Engineer: How does this antibody Fv sit on its target, a STAS domain-containing protein from a Verrucomicrobiota bacterium?

Target: MKRAAQLRISEKIEGQDRILSFHGSADILSMPSVQALLSRYSREEIRLLLVDLSETEFINSPVWAVITLYARKQRDQSRVAIIGMSERIKGSFEMMGLQKELLTFPDIETARRELLQ

Starting design: VH: EVQLQESGPSLVKPSQTLSLTCSVTGDSITSGSSSWIRKFPGNKLEYMGYIDRKGGTDYHPSLKSRISITRDTSKNQYYLQLNSVTTEDTATYYCARNHFAYWGQGTSVTVSS VL: DIVLTQSPATLSVTPGDSVSLSCRASQSVDLKLHWYQQKSHESPRLLIKYVYILNSGIPSRFSGSGSGTDFTLSINSVETEDFGMYFCQQSQDLPYTFGGGTKLEIK

Structure prediction before any mutation:
């Protein structure tokens, strides 16, 4: 019987922009799917990637590392931001020092306004 | 094209209220934050405050007792009031929007007897 | 208030030189550090937002780096139109604050 820990990823494509929404828990079992998506994006001309965590219960260090590595490698070509972190996720995010690596915004509309204008 | 234009007096006497208007075209003032910034003689920039999309305000603590930022959404304008001015309020005043991505041309204000 | 300290105060260069301007924050501003240019008789212009994101219409010879408390604006091969004042600004904490500026001038 499957449990609520399984990640579901929704992808929204808007021209050169991508919104990835994580539903549930992004753990080690989720890492291959996240990495495959980001590998594909690295070969595309992505202007903006928003990772929407508003429906995310948990995300572990390996998945954060994959996202962070993508953001670092793509800085000259693509803008990456994290959206909608709960206070729980924000606490672990800040404990890992990721606020110095990844841009964050409260919602998609704010991120688009700040990053695309 | 977003454009911002400051208007108001260029000379104000000490103890009076400085009132400035920022007229905005090319964008609605309810779509982002609207700010006032001033530049003192000597090229020092000071954030004065903003009014956000929902009409909430933030003011620099050193100005909090005498500043007011308001808006009129039907005119697409926002305003600065600075009470009880002194010669130290002599500066060029700028309106700016969207975390200072757009700036007006600035208006020079002298506070003098 | 977060104090931003820019150095040097004045930088004299010849067109074609590459330069770096420093901004240091009194406490971490994470990635919420922005750079502005102000030429004589003009309004400030946003160059770089969030440390390294070039604003629309800004030439690629401008770039930014850093995080936390130590930030750099770099200009690769300065052009004559680049002379003027440069300011950093933080949006991590209210009140927002500006650095004291660096004057880039022709030698």
């Amino acid at each position: 019987m499957k449990r609520a820990a399984q990640l579901r990823i929704s992808e929204k494509i808007e021209g050169q922009d991508r919104i990835l929404s994580f539903h549930g828990s992004a753990d080690i079992l989720s890492m291959p799917s996240v990495q495959a998506l980001l590998s594909r994006y690295s070969r595309e001309e992505i202007r903006l990637l928003l990772v929407d965590l508003s429906e995310t219960e948990f995300i572990n260090s390996p998945v954060w590392a994959v996202i962070t590595l993508y953001a670092r490698k793509q800085r000259d070509q693509s803008r990456v931001a994290i959206i909608g972190m709960s206070e729980r996720i924000k606490g672990s995010f800040e404990m890992m020092g990721l606020q110095k690596e990844l841009l964050t915004f409260p919602d998609i509309e704010t991120a688009r306004r700040e990053l695309l204008q | 094209e977003v454009q911002l234009q400051e208007s108001g007096p260029s000379l104000v006497k000490p103890s009076q209220t400085l009132s400035l208007t920022c007229s905005v075209t090319g964008d609605s003032i309810t779509s982002g934050s609207s700010s006032w910034i001033r530049k003192f003689p000597g090229n020092k920039l000071e954030y004065m405050g903003y009014i956000d999309r929902k009409g909430g305000t933030d003011y620099h603590p050193s100005l909090k007792s005498r500043i007011s930022i308001t808006r009129d959404t039907s005119k697409n304008q926002y305003y600065l009031q600075l009470n009880s001015v002194t010669t130290e309020d002599t500066a060029t005043y700028y309106c700016a929007r969207n975390h200072f991505a757009y700036w007006g041309q600035g208006t020079s204000v002298t506070v003098s007897s | 208030d977060i104090v931003l300290t820019q150095s040097p105060a004045t930088l004299s260069v010849t067109p074609g030189d590459s330069v770096s301007l420093s901004c240091r924050a009194s406490q971490s501003v994470d990635l919420k550090l922005h750079w502005y240019q102000q030429k004589s008789h003009e309004s400030p212009r946003l160059l770089i937002k969030y440390v390294y994101i070039l604003n629309s219409g800004i030439p690629s010879r401008f770039s930014g780096s850093g995080s936390g408390t130590d930030f750099t604006l770099s200009i690769n091969s300065v052009e004559t139109e680049d002379f003027g004042m440069y300011f950093c600004q933080q949006s991590q904490d209210l009140p927002y604050t500006f650095g004291g500026g660096t004057k880039l001038e022709i030698k």

Analyst: Mostly through its light chain. Numbering is sequential along each chain; HC and LC mark the antibody's heavy and light chains, and unmarked residues are the target's. Every structure and outcome here is computed, not measured.

LC L31 in CDR-L1 lies against K100 through L103, and LC D30 against Q99. In CDR-L2, LC Y50 covers L103, F105, E114 and L115 and hydrogen-bonds to E114, while LC Y52 meets R75 and LC I53 meets R79. Framework LC K49 bonds to the backbone of E114 and Q117. HC H99 in CDR-H3 bonds to E114, and HC R53 in CDR-H2 sits near the similarly charged R113.

Engineer: What comes of HC R53K with LC S28F, Y50F and N55Y?

Analyst: A predicted loss. LC F28 and LC Y55 add packing on K100 and Q117, and LC K49 gains a salt bridge to E114. But LC F50, lacking the hydroxyl, gives up its E114 hydrogen bond and its L115 contact, which may outweigh those additions.

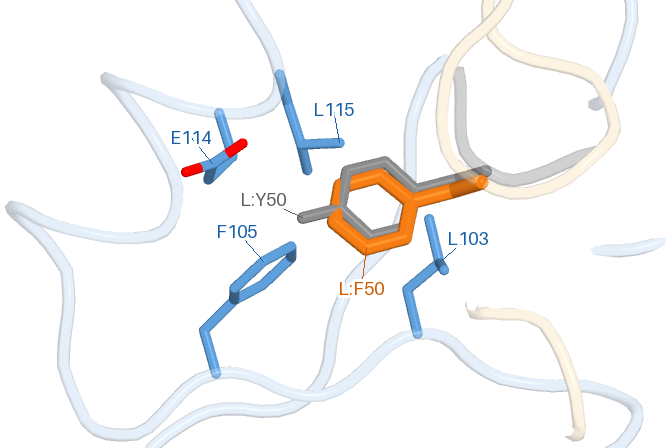
LC Y50F beside L103, F105, E114 and L115, with the old side chain gray, the new one orange and target residues blue. The close-ups each come from a single predicted structure, whose polar contacts are dashed; the text follows the consensus of the predictions, so the two can differ.

Engineer: And HC S31N with N98Y?

Analyst: The predicted loss is large. HC Y98 trades a faint touch on Q117 for packing on R113, while HC N31 loses its light contact with R113. These contacts don't explain the drop.

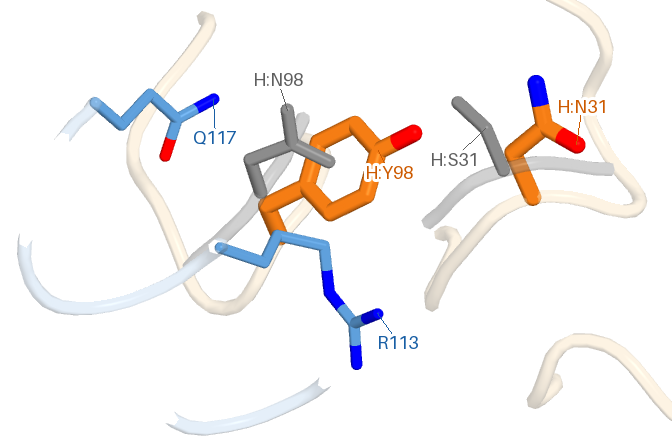
HC N98Y and S31N with target R113 and Q117.

Engineer: What about HC H99F with LC Y50F?

Analyst: That mutant brings a large predicted loss and cannot be placed reliably. Both original side chains hydrogen-bond to E114, which phenylalanine cannot do, so that carboxylate may need polar partners.

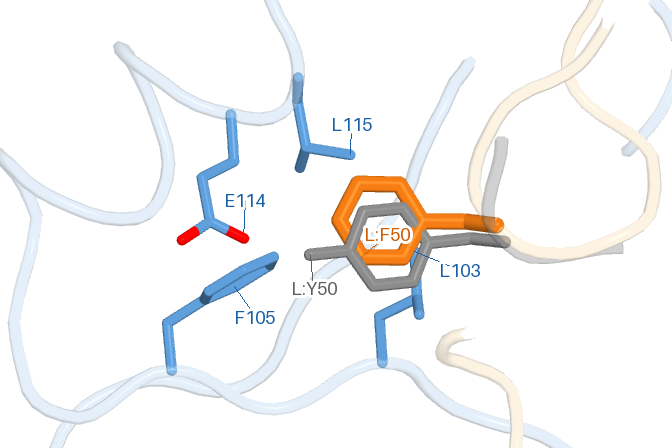
LC Y50F with target L103, F105, E114 and L115.

Engineer: How do HC D58N and LC L54R fare?

Analyst: They give a predicted gain and become the running best. HC position 58 makes no lasting target contact either way, and LC R54 keeps the leucine's backbone hydrogen bond to R79. The pair makes the antibody more positive, but the contacts leave the gain unexplained.

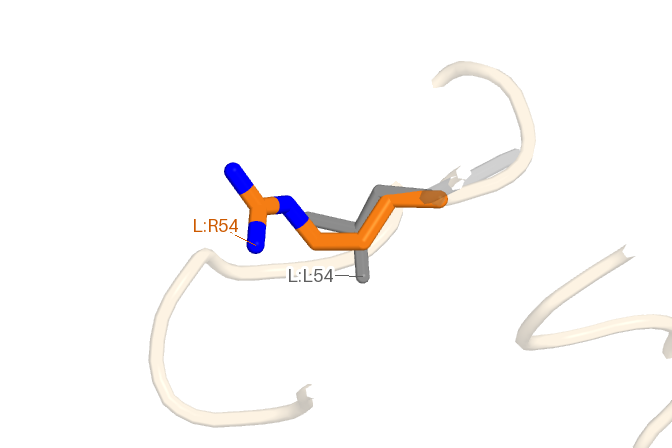
LC L54R, with no target residue near enough to draw.

Engineer: On that background, LC S28D, K49R, Y50N and N55K?

Analyst: A large predicted loss, with the binding position left uncertain. Asparagine can hydrogen-bond, but is probably too small and polar to replace the LC Y50 ring against L103 and F105. The other mutations may contribute.

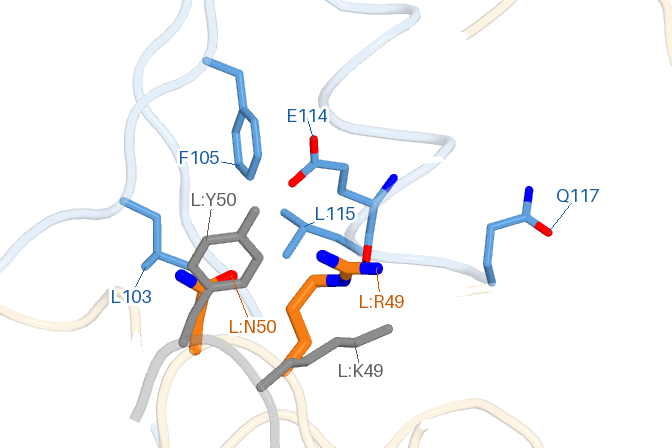
LC Y50N and K49R with target L103, F105, E114, L115 and Q117.

Engineer: Suppose we take HC Y102R with LC K49G, Y50A and I53S?

Analyst: The prediction is a heavy loss, and the antibody shifts. LC G49 and LC A50 lose the bonds to E114, and the alanine reaches only L103. New hydrogen bonds, from LC S53 to the R75 backbone and from HC S33 and HC Y50 to R113, apparently cannot compensate.

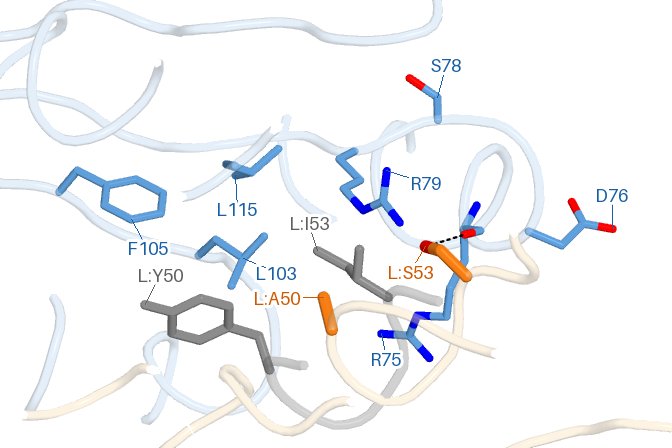
LC Y50A and I53S with target residues including R75, R79, L103 and F105.

Engineer: What of HC A101L and Y102R with LC L31I and I53R?

Analyst: This is a large predicted loss, with no dependable model of the complex. LC I53R would put a positive charge by R79, and LC L31I changes the branching of a well-packed side chain. Either could hurt, as could the CDR-H3 mutations.

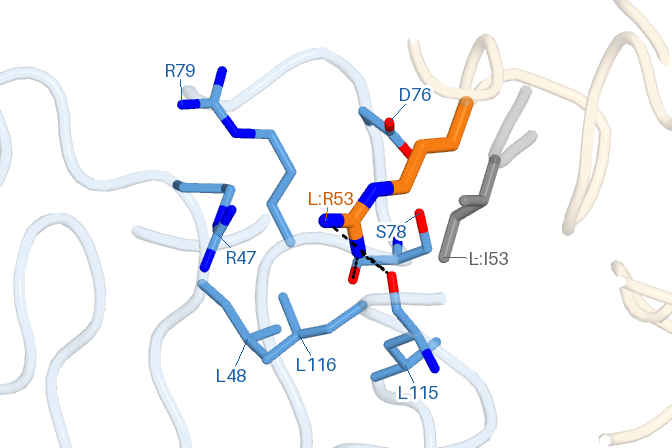
LC I53R with target residues including D76, S78, R79 and L115.

Engineer: And HC Y102L with LC K49R, Y50F and Y52W?

Analyst: The mutant suffers a steep predicted loss. LC R49 still bonds to the target backbone, and LC W52 still meets R75. LC F50 retains L103 and F105 but drops the E114 hydrogen bond, again suggesting the hydroxyl matters, though LC R54 also loses its bond to R79.

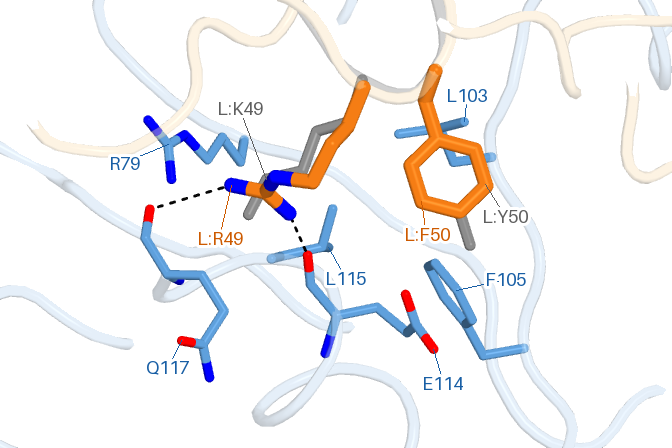
LC Y50F and K49R with target residues including F105, E114 and Q117.

Engineer: How about HC R53H with LC L31S?

Analyst: Expect a large loss; no trustworthy placement emerges. Serine lacks the nonpolar bulk that LC L31 lays against K100 through L103, a plausible cause, although the histidine's share is unknown.

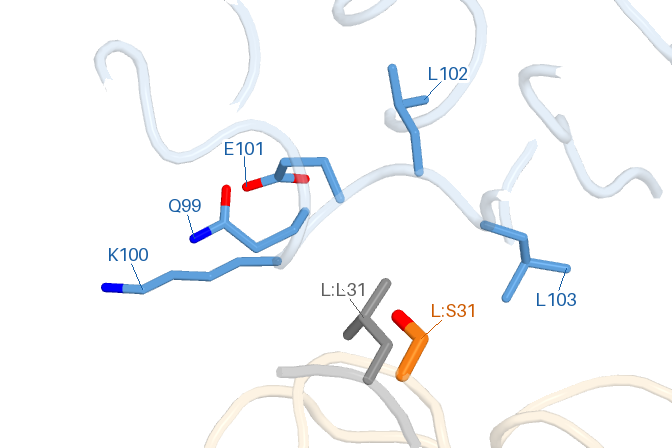
LC L31S with target Q99 through L103.

Engineer: What happens with HC H99Y and LC D30F, Y52R and N55D?

Analyst: A large loss is predicted. HC Y99 only grazes E114, as the histidine does in the running best, and LC F30 adds packing on K100. LC R52 stays against R75, where like charges may repel, and LC R54 loses its R79 bond.

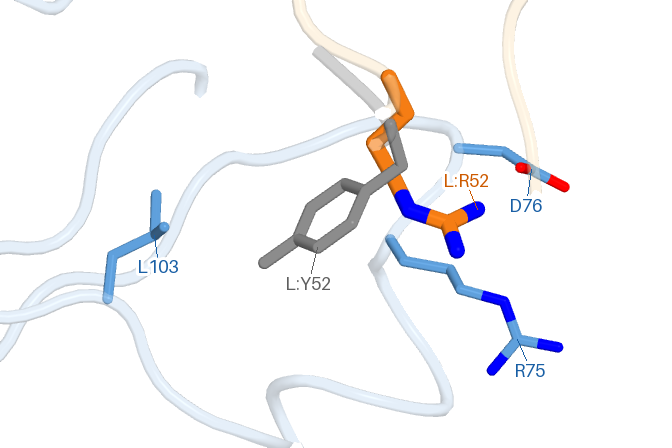
LC Y52R with target R75, D76 and L103.

Engineer: And HC S31K, G32N, H99S and F100N?

Analyst: A predicted gain, making this the running best. HC S99 hydrogen-bonds to E114, and the unchanged HC R53 now forms a salt bridge with E109 and packs against R113. HC K31 and HC N32 only brush R113, while HC N100 has no stable target contact. The heavy chain may sit more snugly, but no single mutation can take the credit.

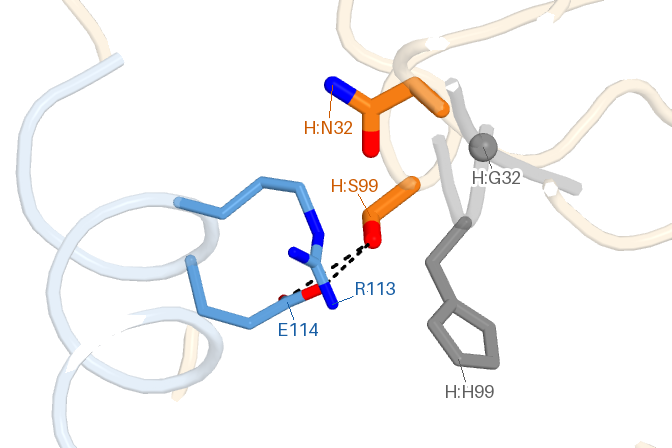
HC H99S and G32N with target R113 and E114.

Engineer: From there, HC R53N with LC Y50M?

Analyst: They bring a large predicted loss. The shorter, neutral HC N53 forfeits the E109 salt bridge and scarcely reaches R113. LC M50 holds L103 and F105 but loses E114 and L115, so nonpolar contact alone seems insufficient.

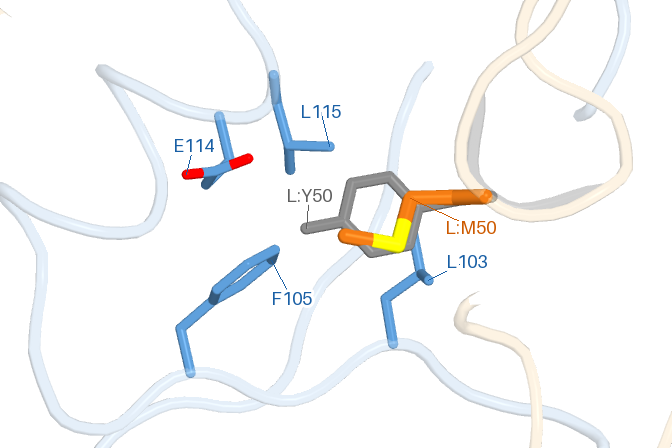
LC Y50M with target L103, F105, E114 and L115.

Engineer: What do LC K49R and I53F do?

Analyst: The prediction is essentially unchanged, so the running best stays. LC R49 keeps the backbone bond to E114 and adds a salt bridge with it, while LC F53 extends from R79 onto L103 and L115. The pair seems tolerated, but extra contact brings no evident benefit.

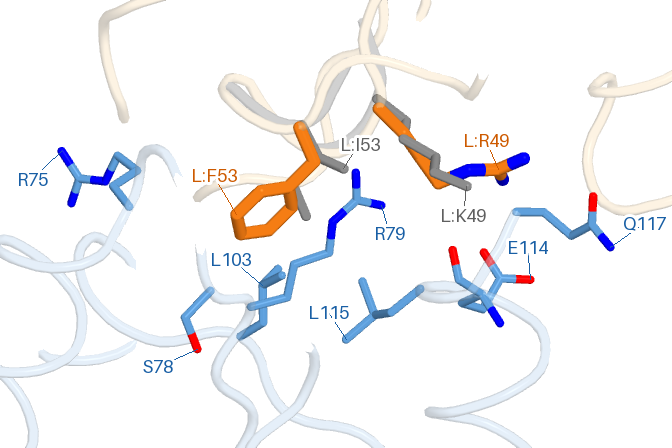
LC I53F and K49R with target residues including R79, L103, E114 and L115.

Engineer: And LC D30E, L31M, Y52W and I53T?

Analyst: Together they cause a large predicted loss. LC M31 preserves the leucine's contacts, but the longer LC E30 approaches the negative E94, which may repel it. LC W52 moves from R75 to R79, LC T53 trades packing on R79 for a hydrogen bond, and HC R53 stops packing on R113.

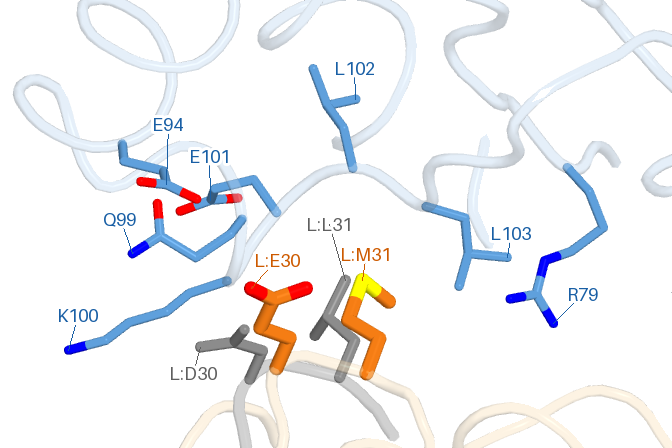
LC L31M and D30E with target residues including E94 and Q99 through L103.

Engineer: What about HC N32F with LC S56F?

Analyst: Neither gain nor loss is predicted, and the pair isn't kept. HC F32 packs against R113 and Q117, and LC K49 regains its bond to the Q117 backbone, while LC F56 loses the serine's faint touch on Q117. This edge appears to accept bulk without rewarding it.

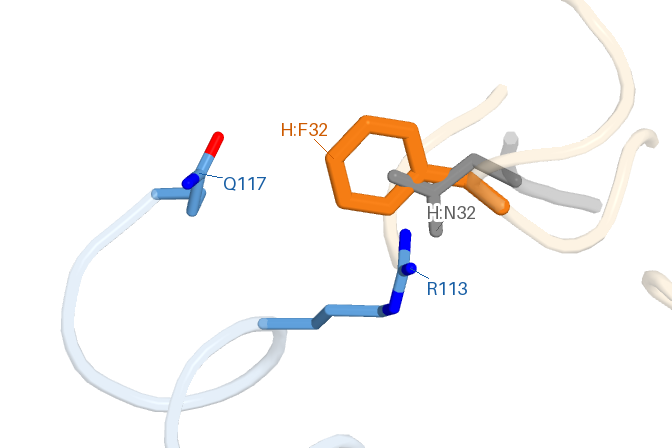
HC N32F with target R113 and Q117.

Engineer: How does LC D30L with K49Y turn out?

Analyst: As a large predicted loss, without a reliable bound arrangement. Tyrosine replaces the flexible, positive LC K49 that bonds to the E114 backbone and may fit poorly there. Leucine also removes a negative charge beside Q99, and the effects cannot be separated.

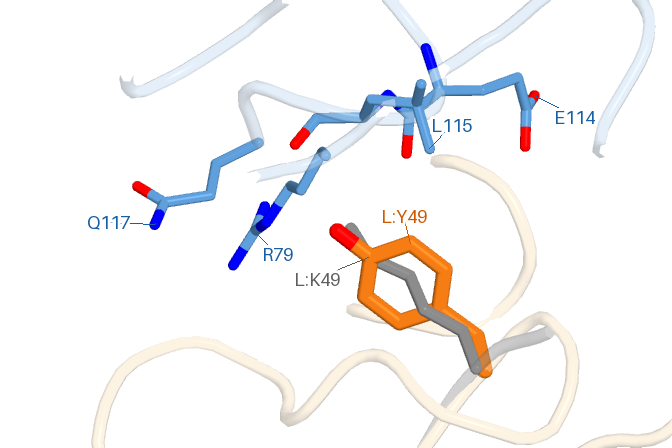
LC K49Y, laid onto the earlier design's pose, with target R79, E114, L115 and Q117.

Engineer: Which design is best overall?

Analyst: The one carrying HC S31K, G32N, D58N, H99S and F100N with LC L54R. It is a large predicted gain over the start, with a confidently modelled interface.

Final design: VH: EVQLQESGPSLVKPSQTLSLTCSVTGDSITKNSSSWIRKFPGNKLEYMGYIDRKGGTNYHPSLKSRISITRDTSKNQYYLQLNSVTTEDTATYYCARNSNAYWGQGTSVTVSS VL: DIVLTQSPATLSVTPGDSVSLSCRASQSVDLKLHWYQQKSHESPRLLIKYVYIRNSGIPSRFSGSGSGTDFTLSINSVETEDFGMYFCQQSQDLPYTFGGGTKLEIK

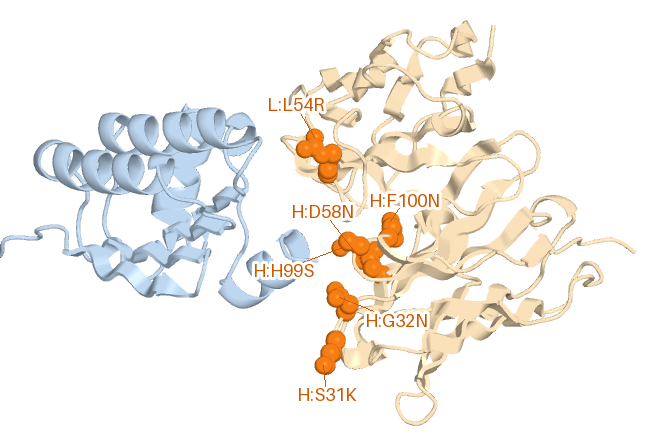
The final complex, with the target pale blue, the antibody pale orange and side chains that differ from the start as orange spheres.

Engineer: So what does this target want from a binder?

Analyst: The predictions favor covering the nonpolar L103, F105 and L115 while giving E114 polar partners. Tyrosine at LC 50 does both. They also favor leucine at LC 31 against K100 through L103, lysine or possibly arginine at LC 49 for the E114 backbone, serine at HC 99 for E114, and arginine at HC 53 to reach E109. At the rim, they favor aspartate at LC 30, tyrosine at LC 52, and isoleucine or possibly phenylalanine at LC 53.

They disfavor replacing LC Y50 or LC L31, putting phenylalanine or tyrosine at HC 99, adding arginine at LC 52 or 53 against R75 and R79, and extending an acid toward E94. Since mutations always come in groups, each preference is an inference, and added contact alone does not assure a predicted gain.